The target is an HNH endonuclease from Actinomycetes, or possibly one domain of it: MSIISLPTVSSEDPSPADLAAIEREWPLIAADLDLLNAEIACLIAGPNVSALDWRRIRRAERRVLTVGRELANDSETVNEGAA

The starting binder is a nanobody, numbered sequentially along its chain: QVQLQESGGGLVQPGGSLRLSCAASGFTFSDYAMSWVRQAPGEGREWVSSIGKYAGITYYADSVKGRFTIARDNVKNTLYLLMDSLKSDDTAVYYCARVDYYDDPDISWGQGTQVTVSS

The site is largely helical, mixing hydrophobic target residues such as Ile40, Leu43 and Trp54 with the acidic Asp32, Glu39 and Glu61. The nanobody meets it with its CDR2 and CDR3 loops and part of its framework. All structures and outcomes here are computed, with no experiments behind them. Each mutant is built on the current lead, the best binder so far, and residues belong to the binder unless assigned to the target.

Problem: Would Phe29Val + Tyr102Glu make a stronger or weaker predicted binder?

Solution: Stronger, by prediction, and it becomes the current lead. Position 29 has no lasting contact either way. Glu102 gives up the tyrosine's packing and hydrogen bond with target Glu61, and Tyr101 leaves target Trp54. These losses do not explain the improvement.

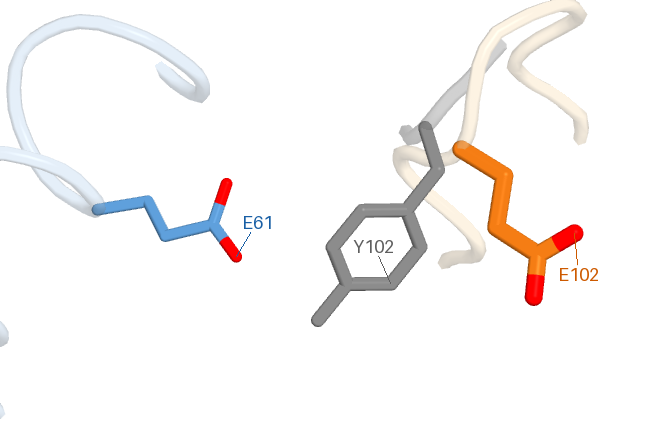
Tyr102Glu beside target Glu61, with the old side chain gray, the new one orange and the target blue. Throughout, dashed lines are the polar contacts of just the one model drawn; the text follows the consensus of the predictions, so the two can differ.

Problem: Does Tyr54Asp + Asp106Gly undermine what the current lead does well?

Solution: Yes, predicted binding weakens. Tyr54 lies against target Glu25, Leu28, Ile29 and Asp32, hydrogen-bonding to both acids. Aspartate keeps none of this, perhaps because it is short and negatively charged. Position 106 only grazes target Trp54 in either form.

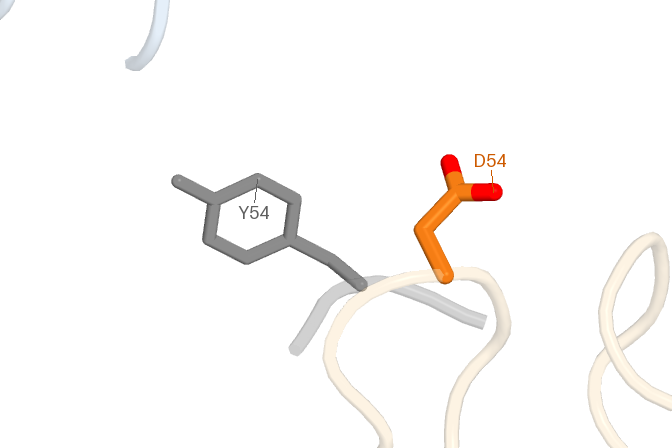
Tyr54Asp, with the old binder overlaid on the new pose and no target residue near enough to draw.

Problem: Could Val99Arg + Tyr101Ile boost affinity?

Solution: No, predicted binding falls sharply. In the current lead, Val99 touches target Glu39, Leu43 and Trp54, while Tyr101 spans target Leu35, Glu39, Ile57 and Glu61, hydrogen-bonding to Glu39. The mutant cannot be placed reliably. A long, charged arginine may fit poorly here, though losing the tyrosine could also matter.

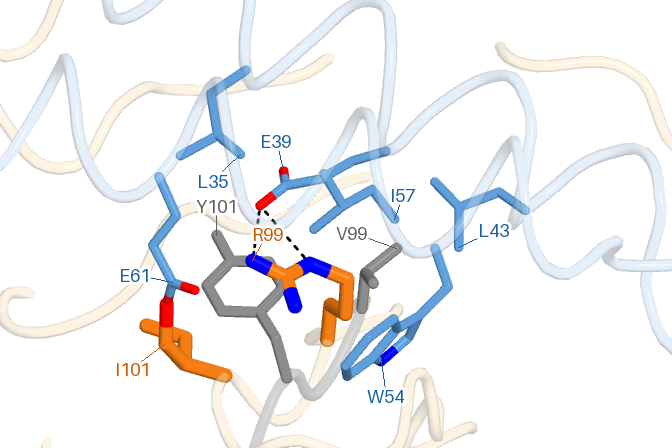
Val99Arg + Tyr101Ile among target Leu35, Glu39, Leu43, Trp54, Ile57 and Glu61.

Problem: Is Ser35Asp a gain, a loss or neutral for binding?

Solution: A large predicted loss. Ser35, in CDR1, brushes target Leu36 and Leu43, and with aspartate no convincing complex emerges. Burying a charge beside those leucines is probably costly, and space may be tight.

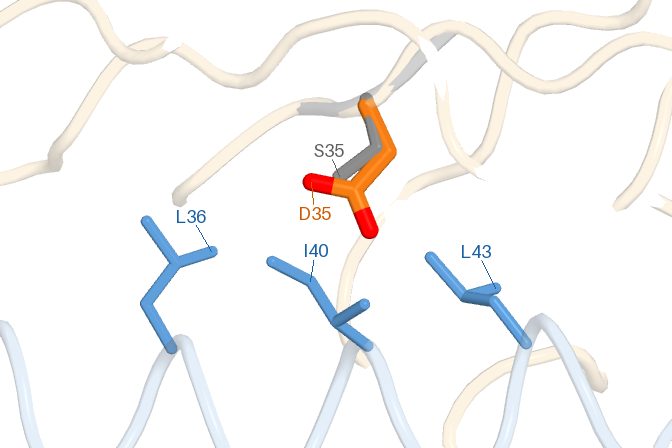
Ser35Asp overlaid on the earlier pose, near target Leu36, Ile40 and Leu43.

Problem: Would Lys53Arg + Ile107Trp give a stronger or weaker binder?

Solution: Weaker, in the prediction. Ile107 rests on target Cys42 and Leu43, whereas tryptophan meets target Glu39, Leu43 and Trp54. Position 53 stays peripheral. The binder shifts, costing Val99 its contact with target Leu43 and Tyr54 its backbone hydrogen bond to target Asp32. The bulky ring may be responsible.

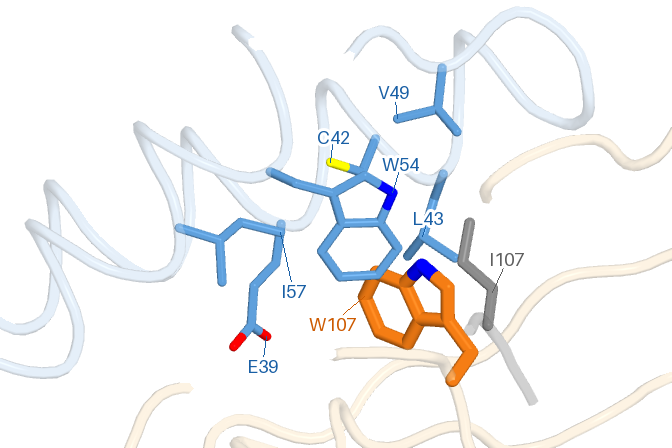
Ile107Trp with target residues including Glu39, Cys42, Leu43 and Trp54.

Problem: Does Ser35Val + Tyr54Gln undercut the current lead?

Solution: Yes, predicted binding is far worse, with no dependable pose. Branched valine may crowd target Leu36 and Leu43, while glutamine lacks the ring that lies against target Leu28 and Ile29. Either swap could be at fault.

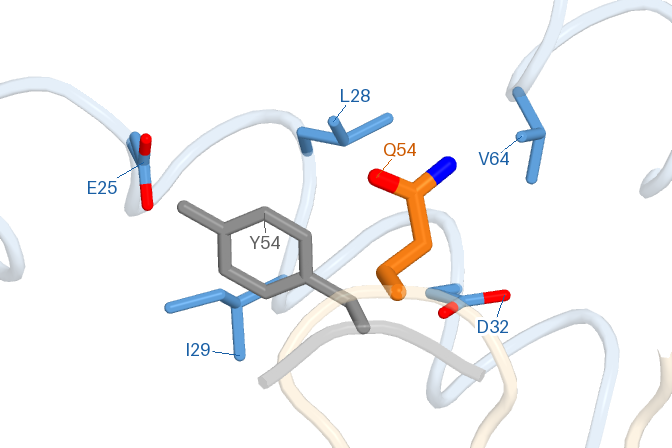
Tyr54Gln overlaid on the earlier pose, near target Glu25, Leu28, Ile29, Asp32 and Val64.

Problem: Could Ser35Leu + Asp106Met tighten binding?

Solution: No, it is expected to be much weaker. Both original residues touch the target only lightly, yet the mutant finds no clear placement. Acidic and hydrophobic replacements for Ser35 have now fared badly, suggesting limited room, although only aspartate was tested alone.

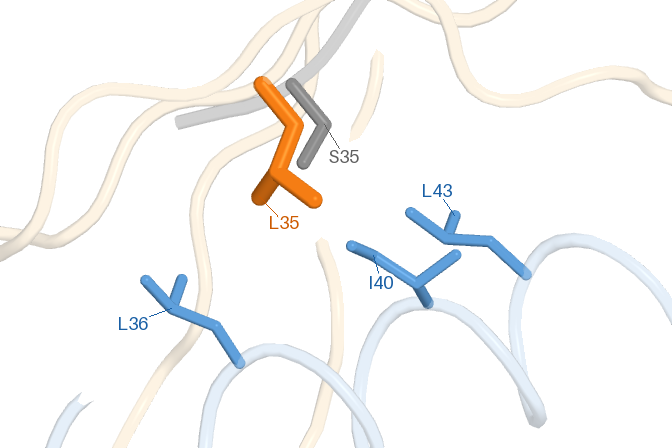
Ser35Leu beside target Leu36, Ile40 and Leu43.

Problem: Gain, loss or neutral: which describes Ala97Phe + Tyr101Lys?

Solution: A heavy predicted loss, with the pose unresolved. Ala97 just reaches target Leu43, where phenylalanine may not fit. Lysine might seem suited to target Glu39 and Glu61, but it cannot reproduce the broad packing surface of Tyr101.

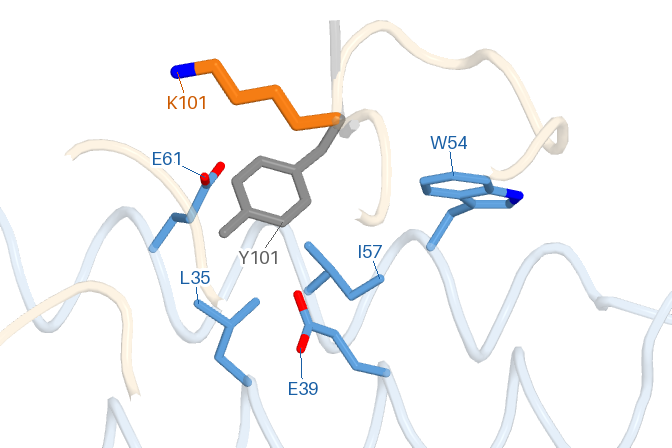
Tyr101Lys among target Leu35, Glu39, Trp54, Ile57 and Glu61.

Problem: With Tyr54Phe + Val99Lys, is the binder stronger or weaker?

Solution: Much weaker, as modelled, and its placement is uncertain. Position 54 keeps its ring but loses its hydroxyl. Position 99 again brings a long, positive side chain to a spot beside target Leu43 and Trp54, a plausible cause that neither mutant isolates.

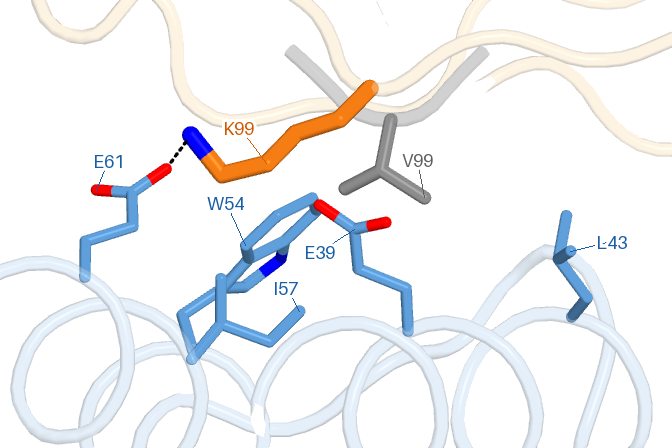
Val99Lys among target Glu39, Leu43, Trp54, Ile57 and Glu61.

Problem: Does Ala97Phe + Pro105Met undermine the existing interface?

Solution: Yes, predicted binding drops steeply, leaving no trustworthy pose. Pro105 sits against target Trp54 and may also stiffen CDR3, which flexible methionine would not. Phe97 is present again, so crowding near target Leu43 is another candidate.

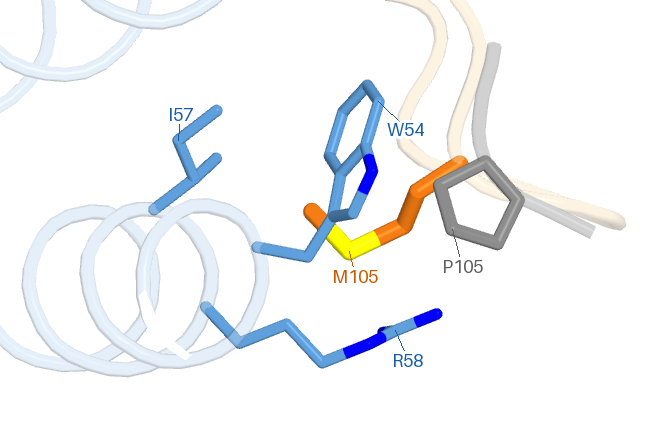
Pro105Met beside target Trp54, Ile57 and Arg58.

Problem: Could Ala55Val + Asp106Arg raise affinity?

Solution: Yes, predicted binding improves, making this the current lead. Ala55 has no persistent contact, but valine nestles against target Leu28, Ile29 and Asp32, with a backbone hydrogen bond to the last. Target Glu61 gains a salt bridge from Lys53, plus packing and a hydrogen bond from Tyr54. Position 106 still only skims target Trp54. The contacts point to valine, though arginine's charge may also suit this acidic target.

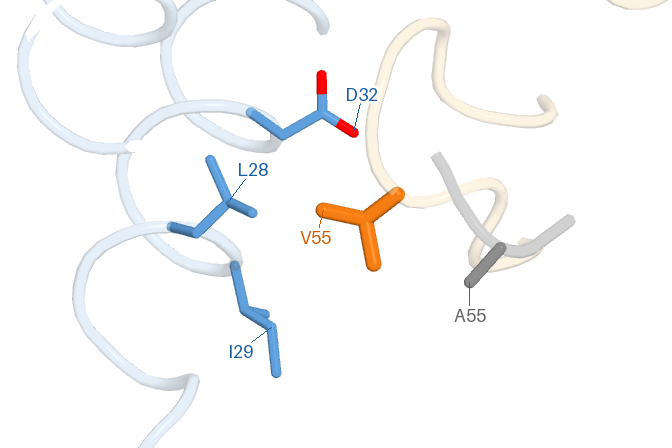
Ala55Val beside target Leu28, Ile29 and Asp32, with the old binder overlaid on the new pose.

Problem: Does Ile107Phe count as a gain, a loss or neutral?

Solution: A large predicted loss. Isoleucine fits against target Cys42 and Leu43, while phenylalanine yields no credible arrangement. Together with the tryptophan mutant, this suggests that an aromatic ring is a poor shape for the spot.

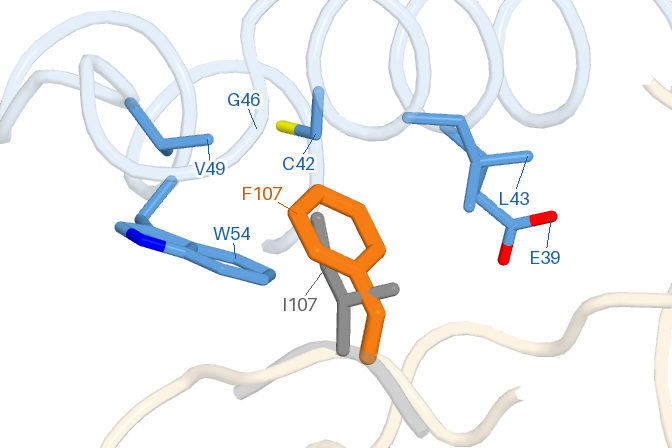
Ile107Phe with target residues including Cys42, Leu43, Val49 and Trp54.

Problem: Would you call Tyr59Phe + Arg106Ile stronger or weaker?

Solution: Weaker, by prediction. Phe59 keeps the tyrosine's contacts with target Leu33 and Leu36 and adds target Ile40, while position 106 remains marginal. The contacts do not account for the decline, though the missing hydroxyl or positive charge might.

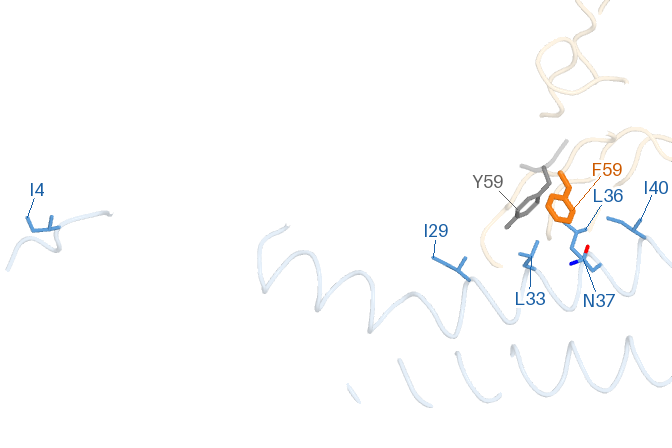
Tyr59Phe with target residues including Leu33, Leu36 and Ile40.

Problem: Does Gly52Phe + Tyr54Met erode the current lead's strengths?

Solution: Yes, predicted binding suffers badly. Phe52 presses on target Asp32, Leu33 and Leu36, where glycine hardly reaches. But Met54 loses the tyrosine's hold on target Asp32, Leu35, Glu61, Val64 and Leu65. The Lys53 salt bridge and Val55's hydrophobic contacts also vanish, apparently outweighing the new packing.

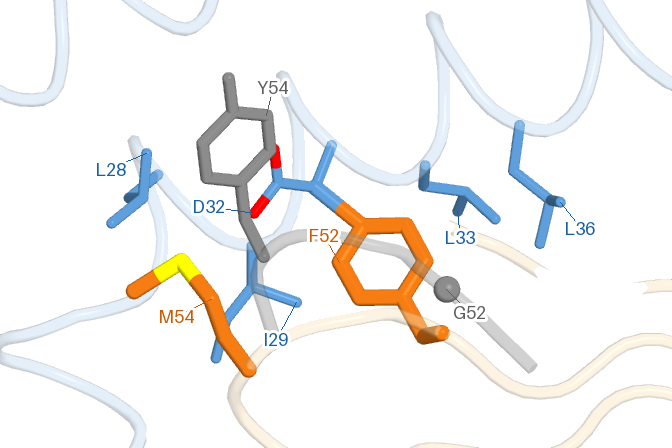
Gly52Phe + Tyr54Met near target Leu28, Ile29, Asp32, Leu33 and Leu36, with the old binder overlaid on the new pose.

Problem: Could Tyr54His strengthen binding?

Solution: No, it is predicted to reduce it. Histidine touches target Leu28 and Asp32 but loses target Leu35, Glu61, Val64 and Leu65. The Lys53 salt bridge and Val55 backbone hydrogen bond go too. Tyrosine's longer reach probably helps hold CDR2 across both helices.

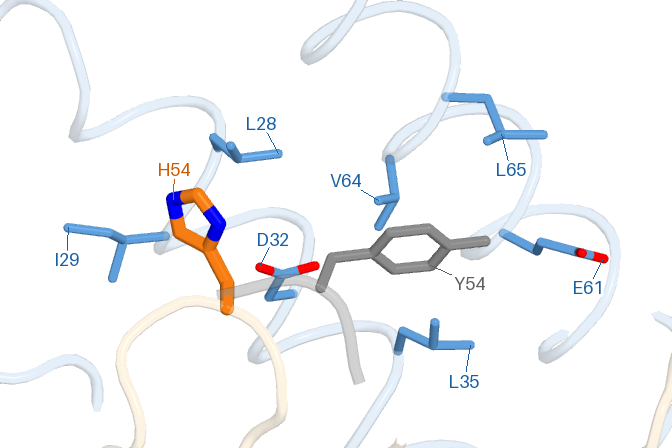
Tyr54His with target residues including Leu28, Asp32, Glu61 and Val64.

Problem: Is Gly52Ser a gain, a loss or neutral?

Solution: A predicted gain, and it becomes the current lead. Glycine only brushes target Asp32 and Leu36, whereas serine hydrogen-bonds to that aspartate. Its small side chain seems to add a bond without displacing its neighbors.

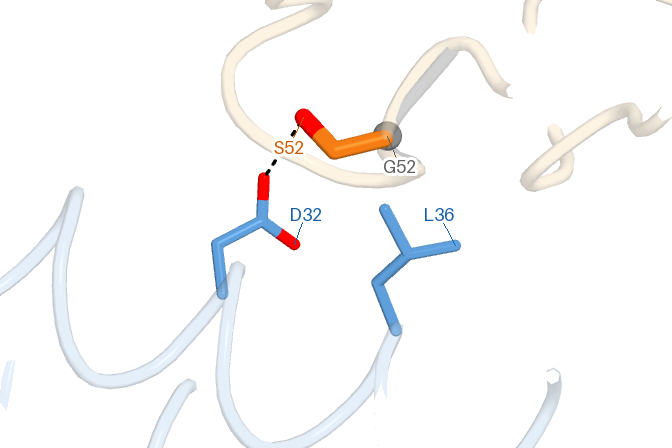
Gly52Ser beside target Asp32 and Leu36.

Problem: Would Glu102Gly leave the binder stronger or weaker?

Solution: Neither, as predicted binding is comparable, and the current lead stays. Both residues only graze target Arg58. Trp47 and Tyr59 lose touch with target Ile4, at little apparent cost.

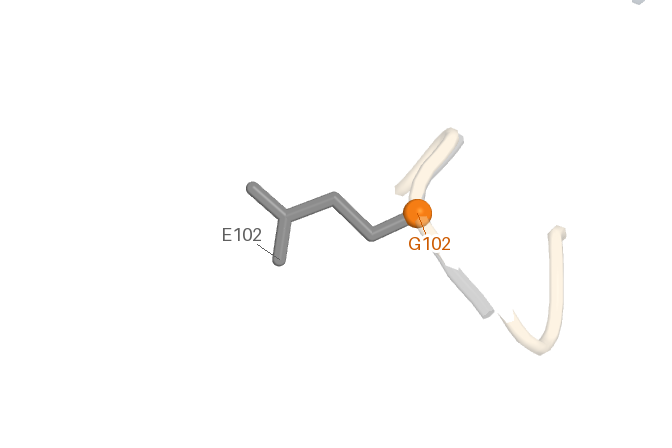
Glu102Gly, with no target residue near enough to draw.

The best design overall carries Phe29Val + Gly52Ser + Ala55Val + Tyr102Glu + Asp106Arg: QVQLQESGGGLVQPGGSLRLSCAASGFTVSDYAMSWVRQAPGEGREWVSSISKYVGITYYADSVKGRFTIARDNVKNTLYLLMDSLKSDDTAVYYCARVDYEDDPRISWGQGTQVTVSS

Its predicted binding is far better than the starting nanobody's, though confidence in the modelled interface is only moderate.

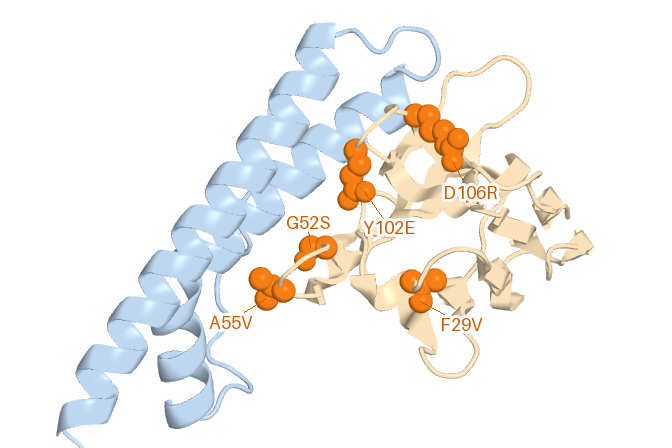
The final complex, with the target pale blue, the binder pale orange and the changed side chains as orange spheres.

So what does this target want? In CDR2, the predictions favor a small hydrogen-bond donor at 52 for target Asp32, and a compact hydrophobic residue at 55 for target Leu28 and Ile29. Between them, Lys53 pairs with target Glu61, while Tyr54 bridges the helices with its ring and hydroxyl.

Elsewhere, they favor keeping the existing packing. Val37, Ala97, Val99, Ile107 and Trp109 surround target Leu43, and Trp47 and Tyr59 cover nearby hydrophobic surface. Tyr101 and Pro105 meet target Trp54, with the tyrosine also hydrogen-bonding to target Glu61. Position 102 looks tolerant, and a positive charge at 106 may help.

The predictions argue against larger residues at 35, 52 and 97, long positive side chains at 99, aromatic rings at 107, and replacing Tyr54 or Tyr101. Several of these warnings rest on paired swaps, and the firmest are those tested alone: Ser35Asp, Tyr54His and Ile107Phe.